# Reading a minibinder's interface with a host attachment protein

The binder covers a surface where an exposed edge strand lies beside a helix, on a host attachment protein from Alphaproteobacteria (the sequence may be a single domain). The patch mixes charged side chains with a few nonpolar ones.

Target sequence: MTATKIPADALVFVGDGRKAIFLRNKGTADAPNLEVENVLEHENPSTREQSTDRPGRLYDAGPGHKSGVGYTDWHQIEEDRFAGEIAQALYKAAHKGRFDKLVVVAPPRTLGVLRKEYHKEVADRIVEEVNKDLTGHPVDKIEDVLLNH

Starting minibinder, 69 residues: SDPDLEVEYDEDRGSYRIEYKGEDVIVFYIEDGGIVFYVYRWADSEVTEEIIDRAREIMREVYEEVLAQ

Backbone model:
């Protein structure tokens, strides 16, 4: 069994196609203490925000007919776009010197898209990639999973 | 109204960014009669839920201006 070592002061990204959680290890590699620094999350406008004199459309459920783009393609476009925003957020943080080491935790599809989007400054700082979707877990559970991965 | 909320368009990504004192608050895309948007929630920052709500209002105003063109 290979445990993931989270370096002291490492940035930990935990995400999927809808939510990204950015944590900092305030502890040590052997006794991590992850604290949330930022959350990026897709959010639907409220019903009130849809009610204007001009018709608008919320992206809340499956796609309508969009010039030949199917339901699966629409969701894939949204997830790819979100991964691009994650990559941008990581690049901004790396460029500002906000972290030296990064652990990436995400399911395979999210990891795959991120690998194509990372700026070299981010990629060079990645010390571990963990193929799991942990966004729905409290921080102490995330710590436990990563220690016993 | 908060004078520290700024809106920028990113031509490379096709997205709008609303920032508060240099920190991202909302990133959004205007597409085919709708908005897709993401909210940043920074820990230990001056960006409160009230500021995020003001950013949502700005996003809607930008959307309406774009639709009017």
């Amino acid at each position: 069994m290979t445990a993931t070592k989270i370096p002291a002061d490492a940035l930990v990204f935990v995400g999927d196609g809808r939510k990204a959680i950015f944590l900092r290890n305030k502890g040590t590699a052997d006794a991590p203490n992850l604290e949330v620094e930022n959350v990026l999350e897709h959010e639907n406008p409220s019903t009130r925000e849809q009610s204007t004199d001009r018709p608008g459309r919320l992206y809340d459920a499956g796609p309508g007919h969009k010039s030949g783009v199917g339901y699966t393609d629409w969701h894939q476009i949204e997830e790819d776009r979100f991964a691009g925003e994650i990559a941008q957020a990581l690049y901004k943080a790396a460029h500002k010197g906000r972290f030296d080491k990064l652990v990436v935790v995400a399911p395979p599809r999210t990891l795959g898209v991120l690998r194509k989007e990372y700026h070299k400054e981010v990629a060079d700082r990645i010390v571990e990639e963990v193929n799991k979707d942990l966004t729905g877990h409290p921080v102490d559970k995330i710590e436990d999973v990563l220690l016993n991965h | 109204s908060d004078p520290d909320l700024e809106v920028e368009y990113d031509e490379d990504r096709g997205s709008y960014r609303i920032e508060y004192k240099g920190e991202d608050v909302i990133v959004f895309y205007i597409e085919d009669g709708g908005i897709v948007f993401y909210v940043y929630r920074w820990a230990d920052s001056e960006v409160t839920e009230e500021i995020i709500d003001r950013a949502r209002e700005i996003m809607r105003e930008v959307y309406e201006e774009v639709l009017a063109q």

The binder's fourth strand pairs with the target strand running from V36 to H42, while neighboring binder strands face the target helix bearing R81, E85 and K92. All structures and binding changes here are computed predictions, not measurements. Each round changes the parent, the best design so far.

## Round 1: Y29R, G34A, W42R, A43P

Binder Y29 rests on target R81, G34 grazes target R57, W42 lies against target N38, and A43 makes a backbone hydrogen bond with target E37. Here's what these changes do in the model: they lower affinity sharply, and the parent stays.

No reliable pose emerges. Proline lacks a backbone NH and could disrupt strand pairing, but no single change can be blamed.

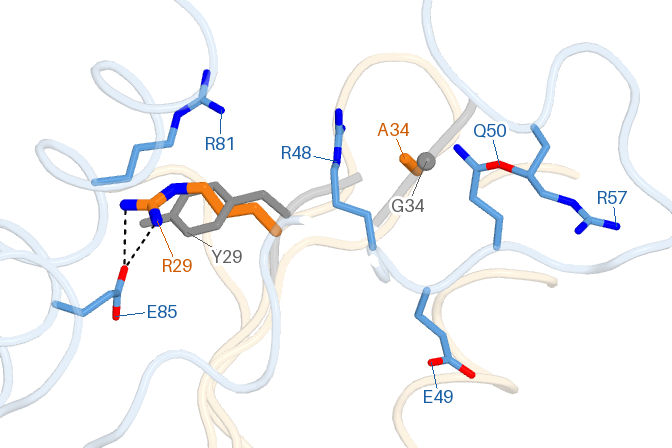
Y29R and G34A near target R57, R81 and E85, with old side chains gray, new ones orange and target residues blue. Each close-up shows one of several predicted models, with close polar atoms joined by dashes; the text follows the consensus of the predictions, so the two can differ.

## Round 2: Y40F

Binder Y40 sits against target L40. The predicted affinity conferred by Y40F trails the parent's, so tyrosine stays.

Phenylalanine keeps that contact. Only the hydroxyl is gone, and the contacts do not explain why it matters.

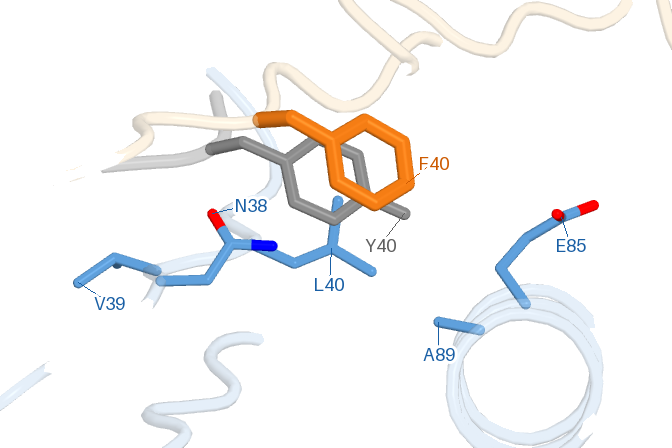
Y40F beside target N38, L40 and A89.

## Round 3: R41Y

Binder R41 pairs with the backbone of target V39, hydrogen-bonds to target N38 and forms a salt bridge with target E43. Put simply, R41Y is predicted to make the binder stick less tightly, and it is set aside.

The variant's placement is uncertain. A neutral ring cannot form the salt bridge, which may matter in this parent.

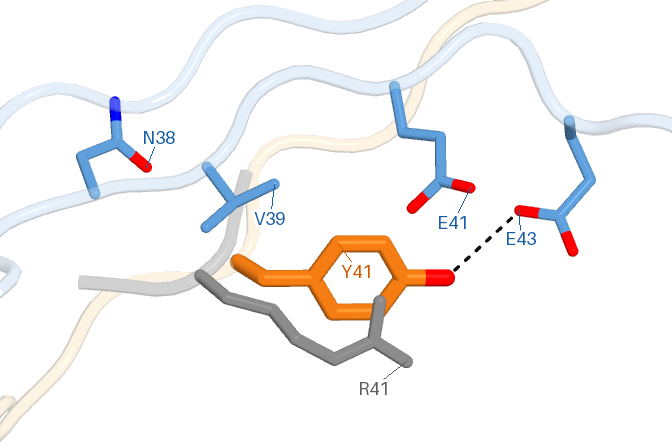
R41Y with target N38, V39, E41 and E43.

## Round 4: V39N

Binder V39 pairs with the backbone of target E41 and leans on target E43. Following V39N, the complex shows severely impaired predicted binding, so valine remains.

The model finds no convincing pose. Valine favors strands and asparagine much less so, so the paired strand may suffer along with the nonpolar contact.

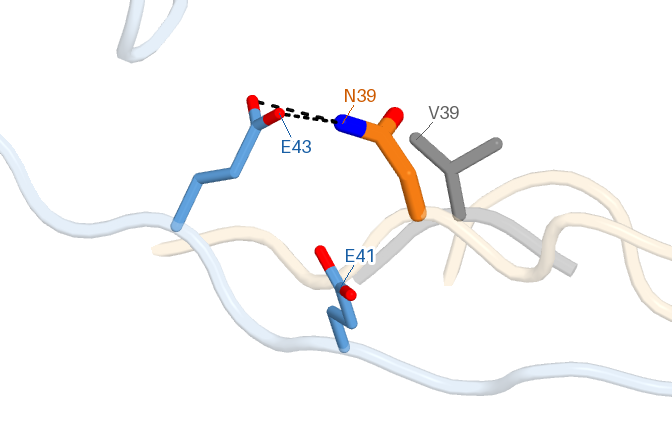
V39N next to target E41 and E43.

## Round 5: R13A, E31R, Y38W, E64K

Binder R13 and E31 form salt bridges with target E85 and R81, respectively. Binder Y38 nestles among target L40, E41, H42 and F82, while E64 makes no lasting contact. Here's the predicted effect: affinity falls steeply, and the parent stands.

No dependable pose results. Lost salt bridges and an oversized ring are both plausible causes, and this round cannot separate them.

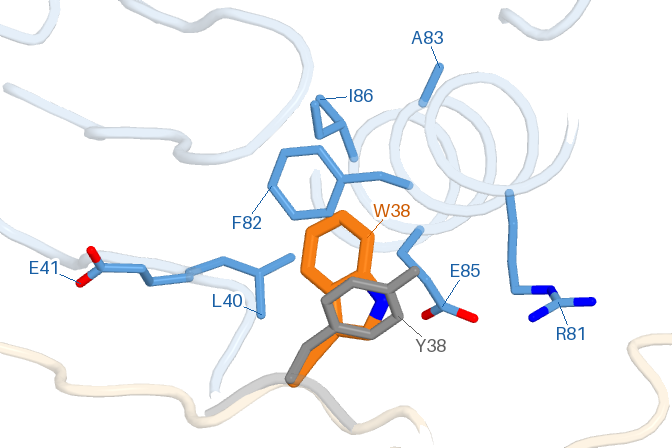
Y38W, laid onto the parent's pose, among target L40, E41 and F82.

## Round 6: E31R, R56Y, Y63W, L67V

Binder E31 and R56 form salt bridges with target R81 and E43, respectively; Y63 brushes target R57, and L67 touches target R54. The computed affinity of this combination falls far short of the parent's, and it is dropped.

Again the pose is unresolved. E31R, shared with round 5, would put like charges together, making it a suspect, though an unproven one.

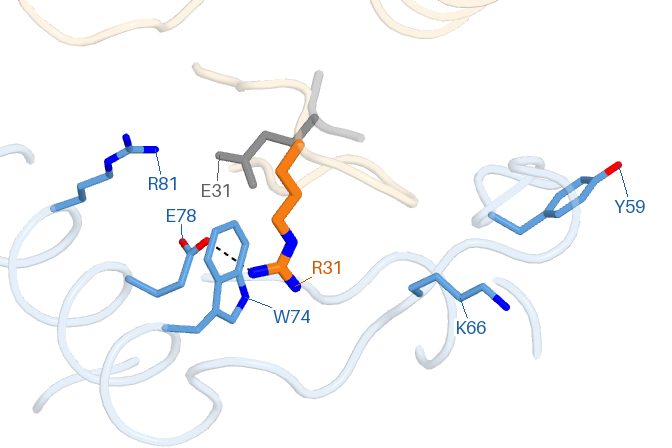
E31R near target W74, E78 and R81.

## Round 7: F37Y

Binder F37 pairs with the backbone of target E43 and lies across target E43, N44 and P45. In short, F37Y loosens the predicted grip and is not kept.

Tyrosine gains a hydrogen bond to target E49 but leaves target N44 and P45. The new bond apparently does not repay fitting a longer side chain against this loop.

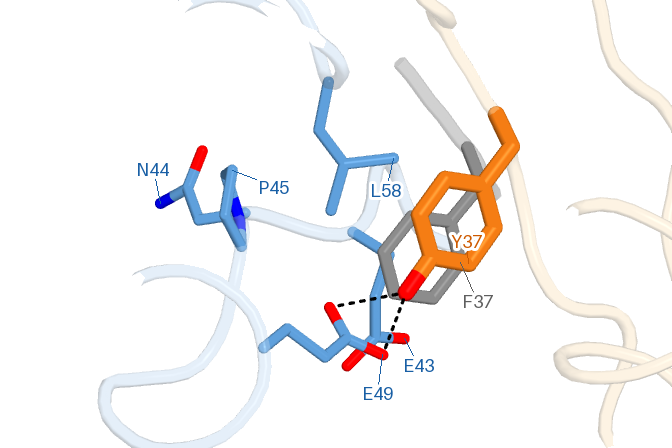
F37Y beside target E43, N44, P45 and E49.

## Round 8: W42H

Binder W42 covers target N38. Following W42H, modelled binding is impaired, so tryptophan stays.

Histidine still touches target N38, but the backbone of binder R41 loses its hydrogen bond to that residue. The larger ring may help seat this end of the strand.

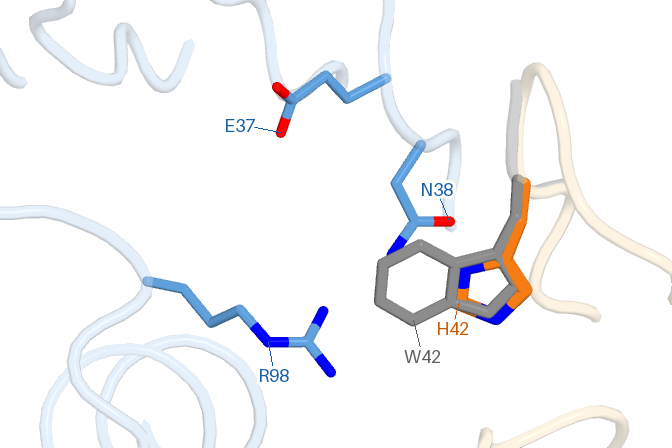
W42H with target E37, N38 and R98.

## Round 9: D32Y

Binder D32, in a loop, only skims target R57 and Y59. Here's what D32Y does to predicted affinity: it lowers it drastically, and the parent is retained.

There is no trustworthy pose, and such faint contacts explain little. Aspartate often stabilizes turns, so the cost may lie in the binder's own shape.

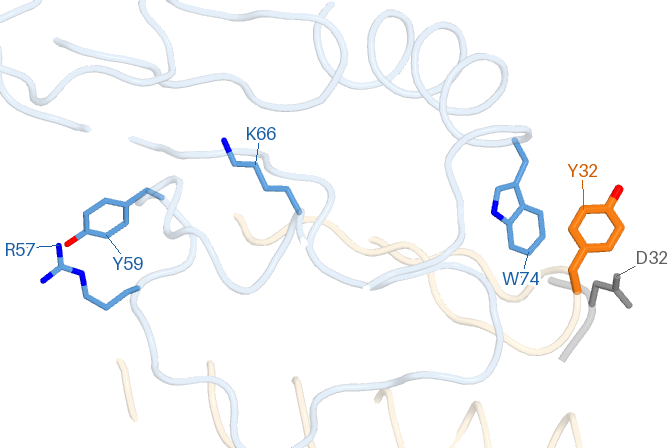
D32Y near target R57, Y59 and K66.

## Round 10: Y29W

Binder Y29 lies against target R81. The affinity expected from Y29W is below the parent's, so the change is discarded.

Tryptophan keeps that contact, but the binder shifts. New hydrogen bonds reach target E85, K96 and N38, while binder V39 loses its backbone pairing with target E41. The bulkier ring may pry the strands apart.

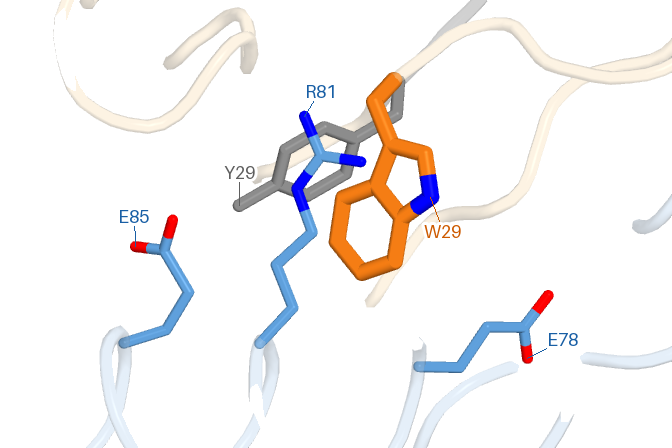
Y29W against target E78, R81 and E85.

## Round 11: R17Y, R41Y, A43I, R60Q

Binder R17 forms a salt bridge with target E85 but sits near positively charged target K92. Binder R41 bridges to target E43, A43 pairs with target E37, and R60 grazes target E49. Put simply, these changes are predicted to make the binder stick more tightly, and this design becomes the parent.

Binder Y17 hydrogen-bonds to target E85 without repelling target K92, and Y41 hydrogen-bonds to target E43. Binder I43 adds contact with target V36, and Q60 meets target L58. The pose shifts, costing binder E31 its salt bridge and giving R13 new contacts with target R81 and Q88. Less repulsion and more nonpolar contact may both help. Since R41Y alone lowered predicted affinity, the gain probably depends on its companions.

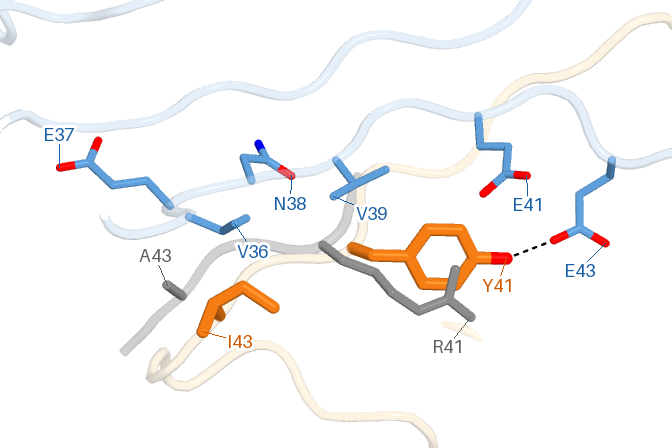
R41Y and A43I along target V36, E37, V39 and E43.

## Round 12: V36L

Binder V36 now touches target W74. Following V36L, the complex shows weaker predicted binding, so valine is kept.

Leucine meets target E78 instead. Binder E31 regains its salt bridge and Y29 gains a hydrogen bond to target E85, while R13 loses its links to target R81 and E117. Trading an aromatic neighbor for a charged one may suit a nonpolar side chain poorly.

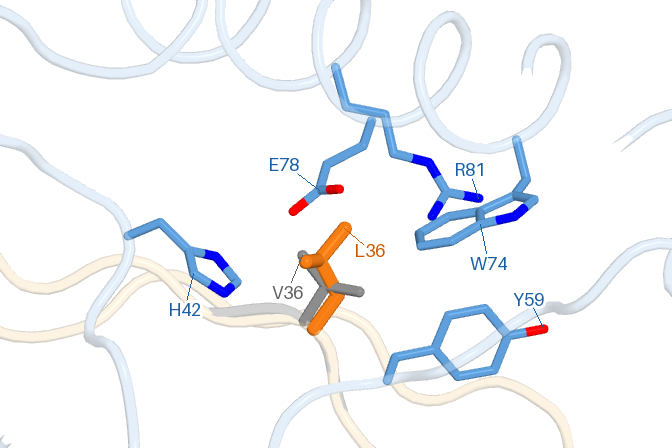
V36L near target W74, E78 and R81.

## Round 13: E23L, E31D, D32E, V36L

Binder E23 forms a salt bridge with target R98, E31 and V36 touch target W74, and D32 brushes target K66. Here's what the model makes of this set: affinity drops, and the parent holds.

Binder L23 and E32 make no lasting contact, D31 reaches target Y59 and R81, and L36 again meets target E78. V36L was unfavorable alone, so the others' effects remain unclear.

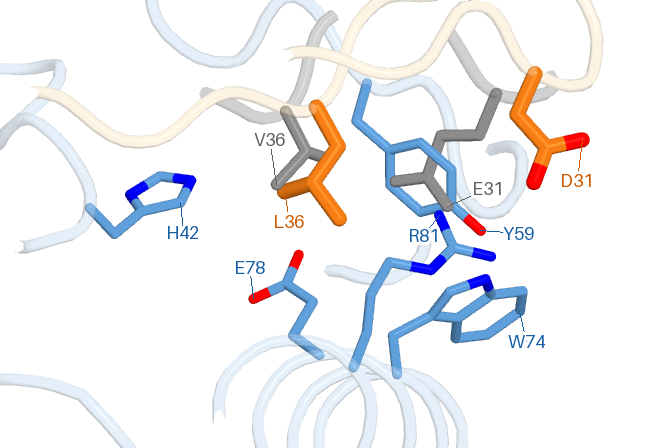
V36L and E31D among target Y59, W74, E78 and R81.

## Round 14: F37A

Binder F37 pairs with the backbone of target E43, its ring against target E43 and L58. The predicted affinity conferred by F37A far exceeds the parent's, and this variant becomes the new parent.

Alanine keeps only the backbone pairing, while neighboring binder Y38 gains a hydrogen bond to target E78. Removing bulk may let the strand settle, consistent with tyrosine's poorer showing here. Binder R13 loses the same links as in round 12, so they appear dispensable.

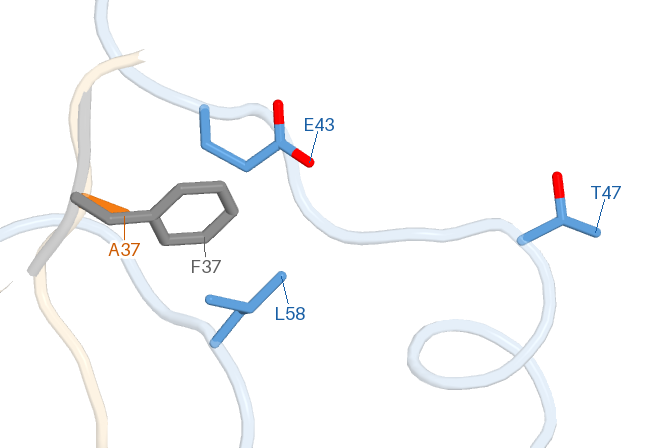
F37A beside target E43, T47 and L58.

## Round 15: E23K, Y29F, V39T, Y40L

Binder E23 bridges to target R98, and Y29 touches target R81 and hydrogen-bonds to target E85. Binder V39 leans on target E43, and Y40 spans target L40 and A89. Simply put, the binder is predicted to stick far less tightly, and none of these changes is kept.

Binder T39 gains a hydrogen bond to target E43, but K23 loses the salt bridge, F29 the hydrogen bond, and L40 the contact with target A89. Binder Y38 also lets go of target E78. These losses may add up.

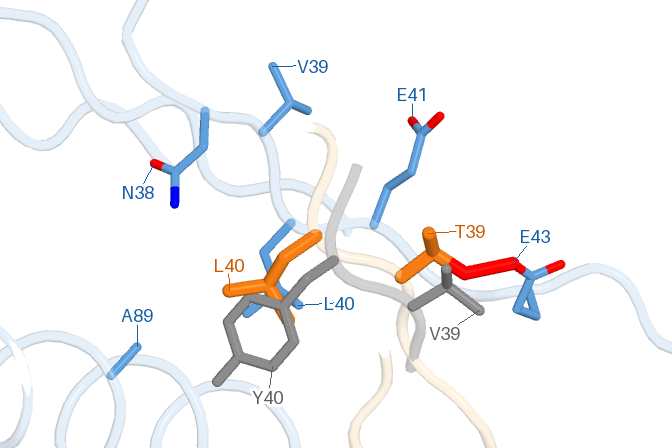
V39T and Y40L facing target L40, E41, E43 and A89.

## Round 16: G34E

Binder G34 just reaches target G56. Following G34E, computed binding is essentially unchanged, and the parent stays.

Glutamate finds no steady partner, suggesting that it faces solvent. Binder R13 recovers its links to target R81 and E117 without evident benefit.

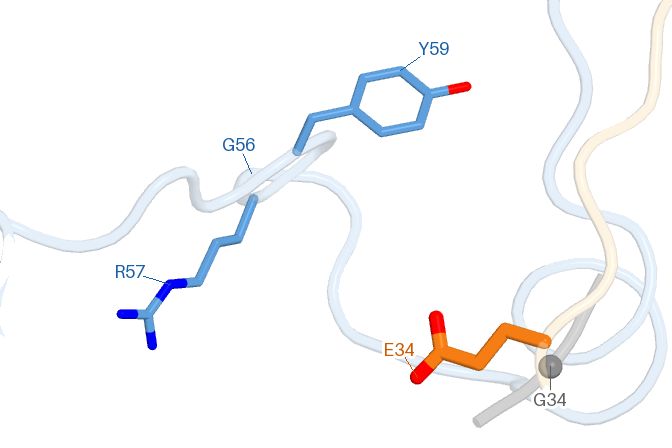
G34E near target G56, R57 and Y59.

## Round 17: V39H

Binder V39 pairs with target E41 and rests on target E43. Here's what V39H does in the prediction: it lowers affinity, so valine remains.

Histidine keeps the pairing and hydrogen-bonds to target E43, but binder Y38 loses its bond to target E78, as in round 15. Every polar replacement here appears in a poorer design, suggesting that compact, nonpolar valine seats the strand best.

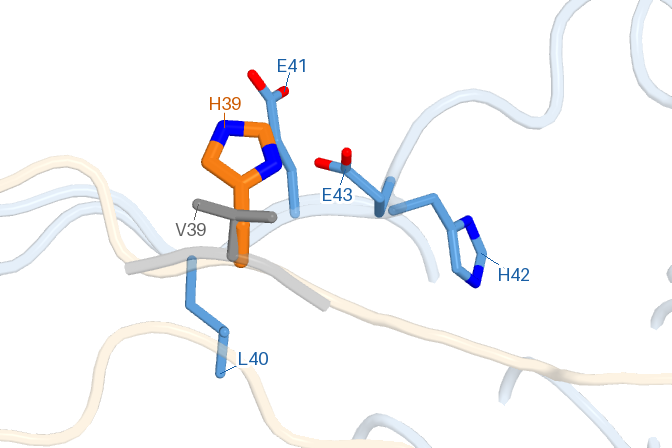
V39H beside target E41, H42 and E43.

## What this target wants from a binder

The best design comes from round 14. It carries R17Y, F37A, R41Y, A43I and R60Q, has a confidently modelled interface, and is predicted to bind far better than the start.

Final sequence: SDPDLEVEYDEDRGSYYIEYKGEDVIVFYIEDGGIVAYVYYWIDSEVTEEIIDRAREIMQEVYEEVLAQ

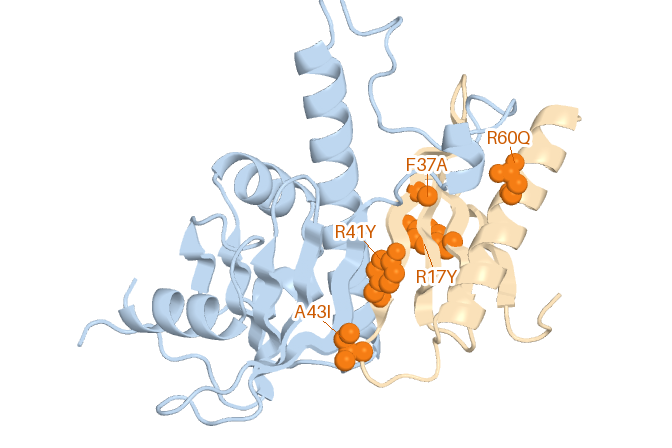
The final complex, with the target pale blue, the binder pale orange and changed side chains as orange spheres.

The predictions favor a binder strand whose positions 37, 39, 41 and 43 pair with the backbone of target E43, E41, V39 and E37. Along it, they prefer valine at 36 and 39, small alanine at 37, tyrosine at 40 and tryptophan at 42. Binder Y38, never changed alone, sits among target L40, H42 and F82 and reaches target E78. Binder Y17, Y41, I43 and Q60 are supported only as a group.

Around the strand, the favored design matches charges: binder R13 with target E85, E23 with target R98, D24 with target K92, E31 with target R81, and R56 with target E43. Tyrosines at binder positions 17 and 29 also hydrogen-bond to target E85.

The predictions discourage larger side chains at binder positions 29, 36 and 37, tyrosine at 32, polar residues at 39 and, less certainly, charge reversals at 23 and 31. They do not reward a new hydrogen bond that comes at the cost of the paired strand's fit.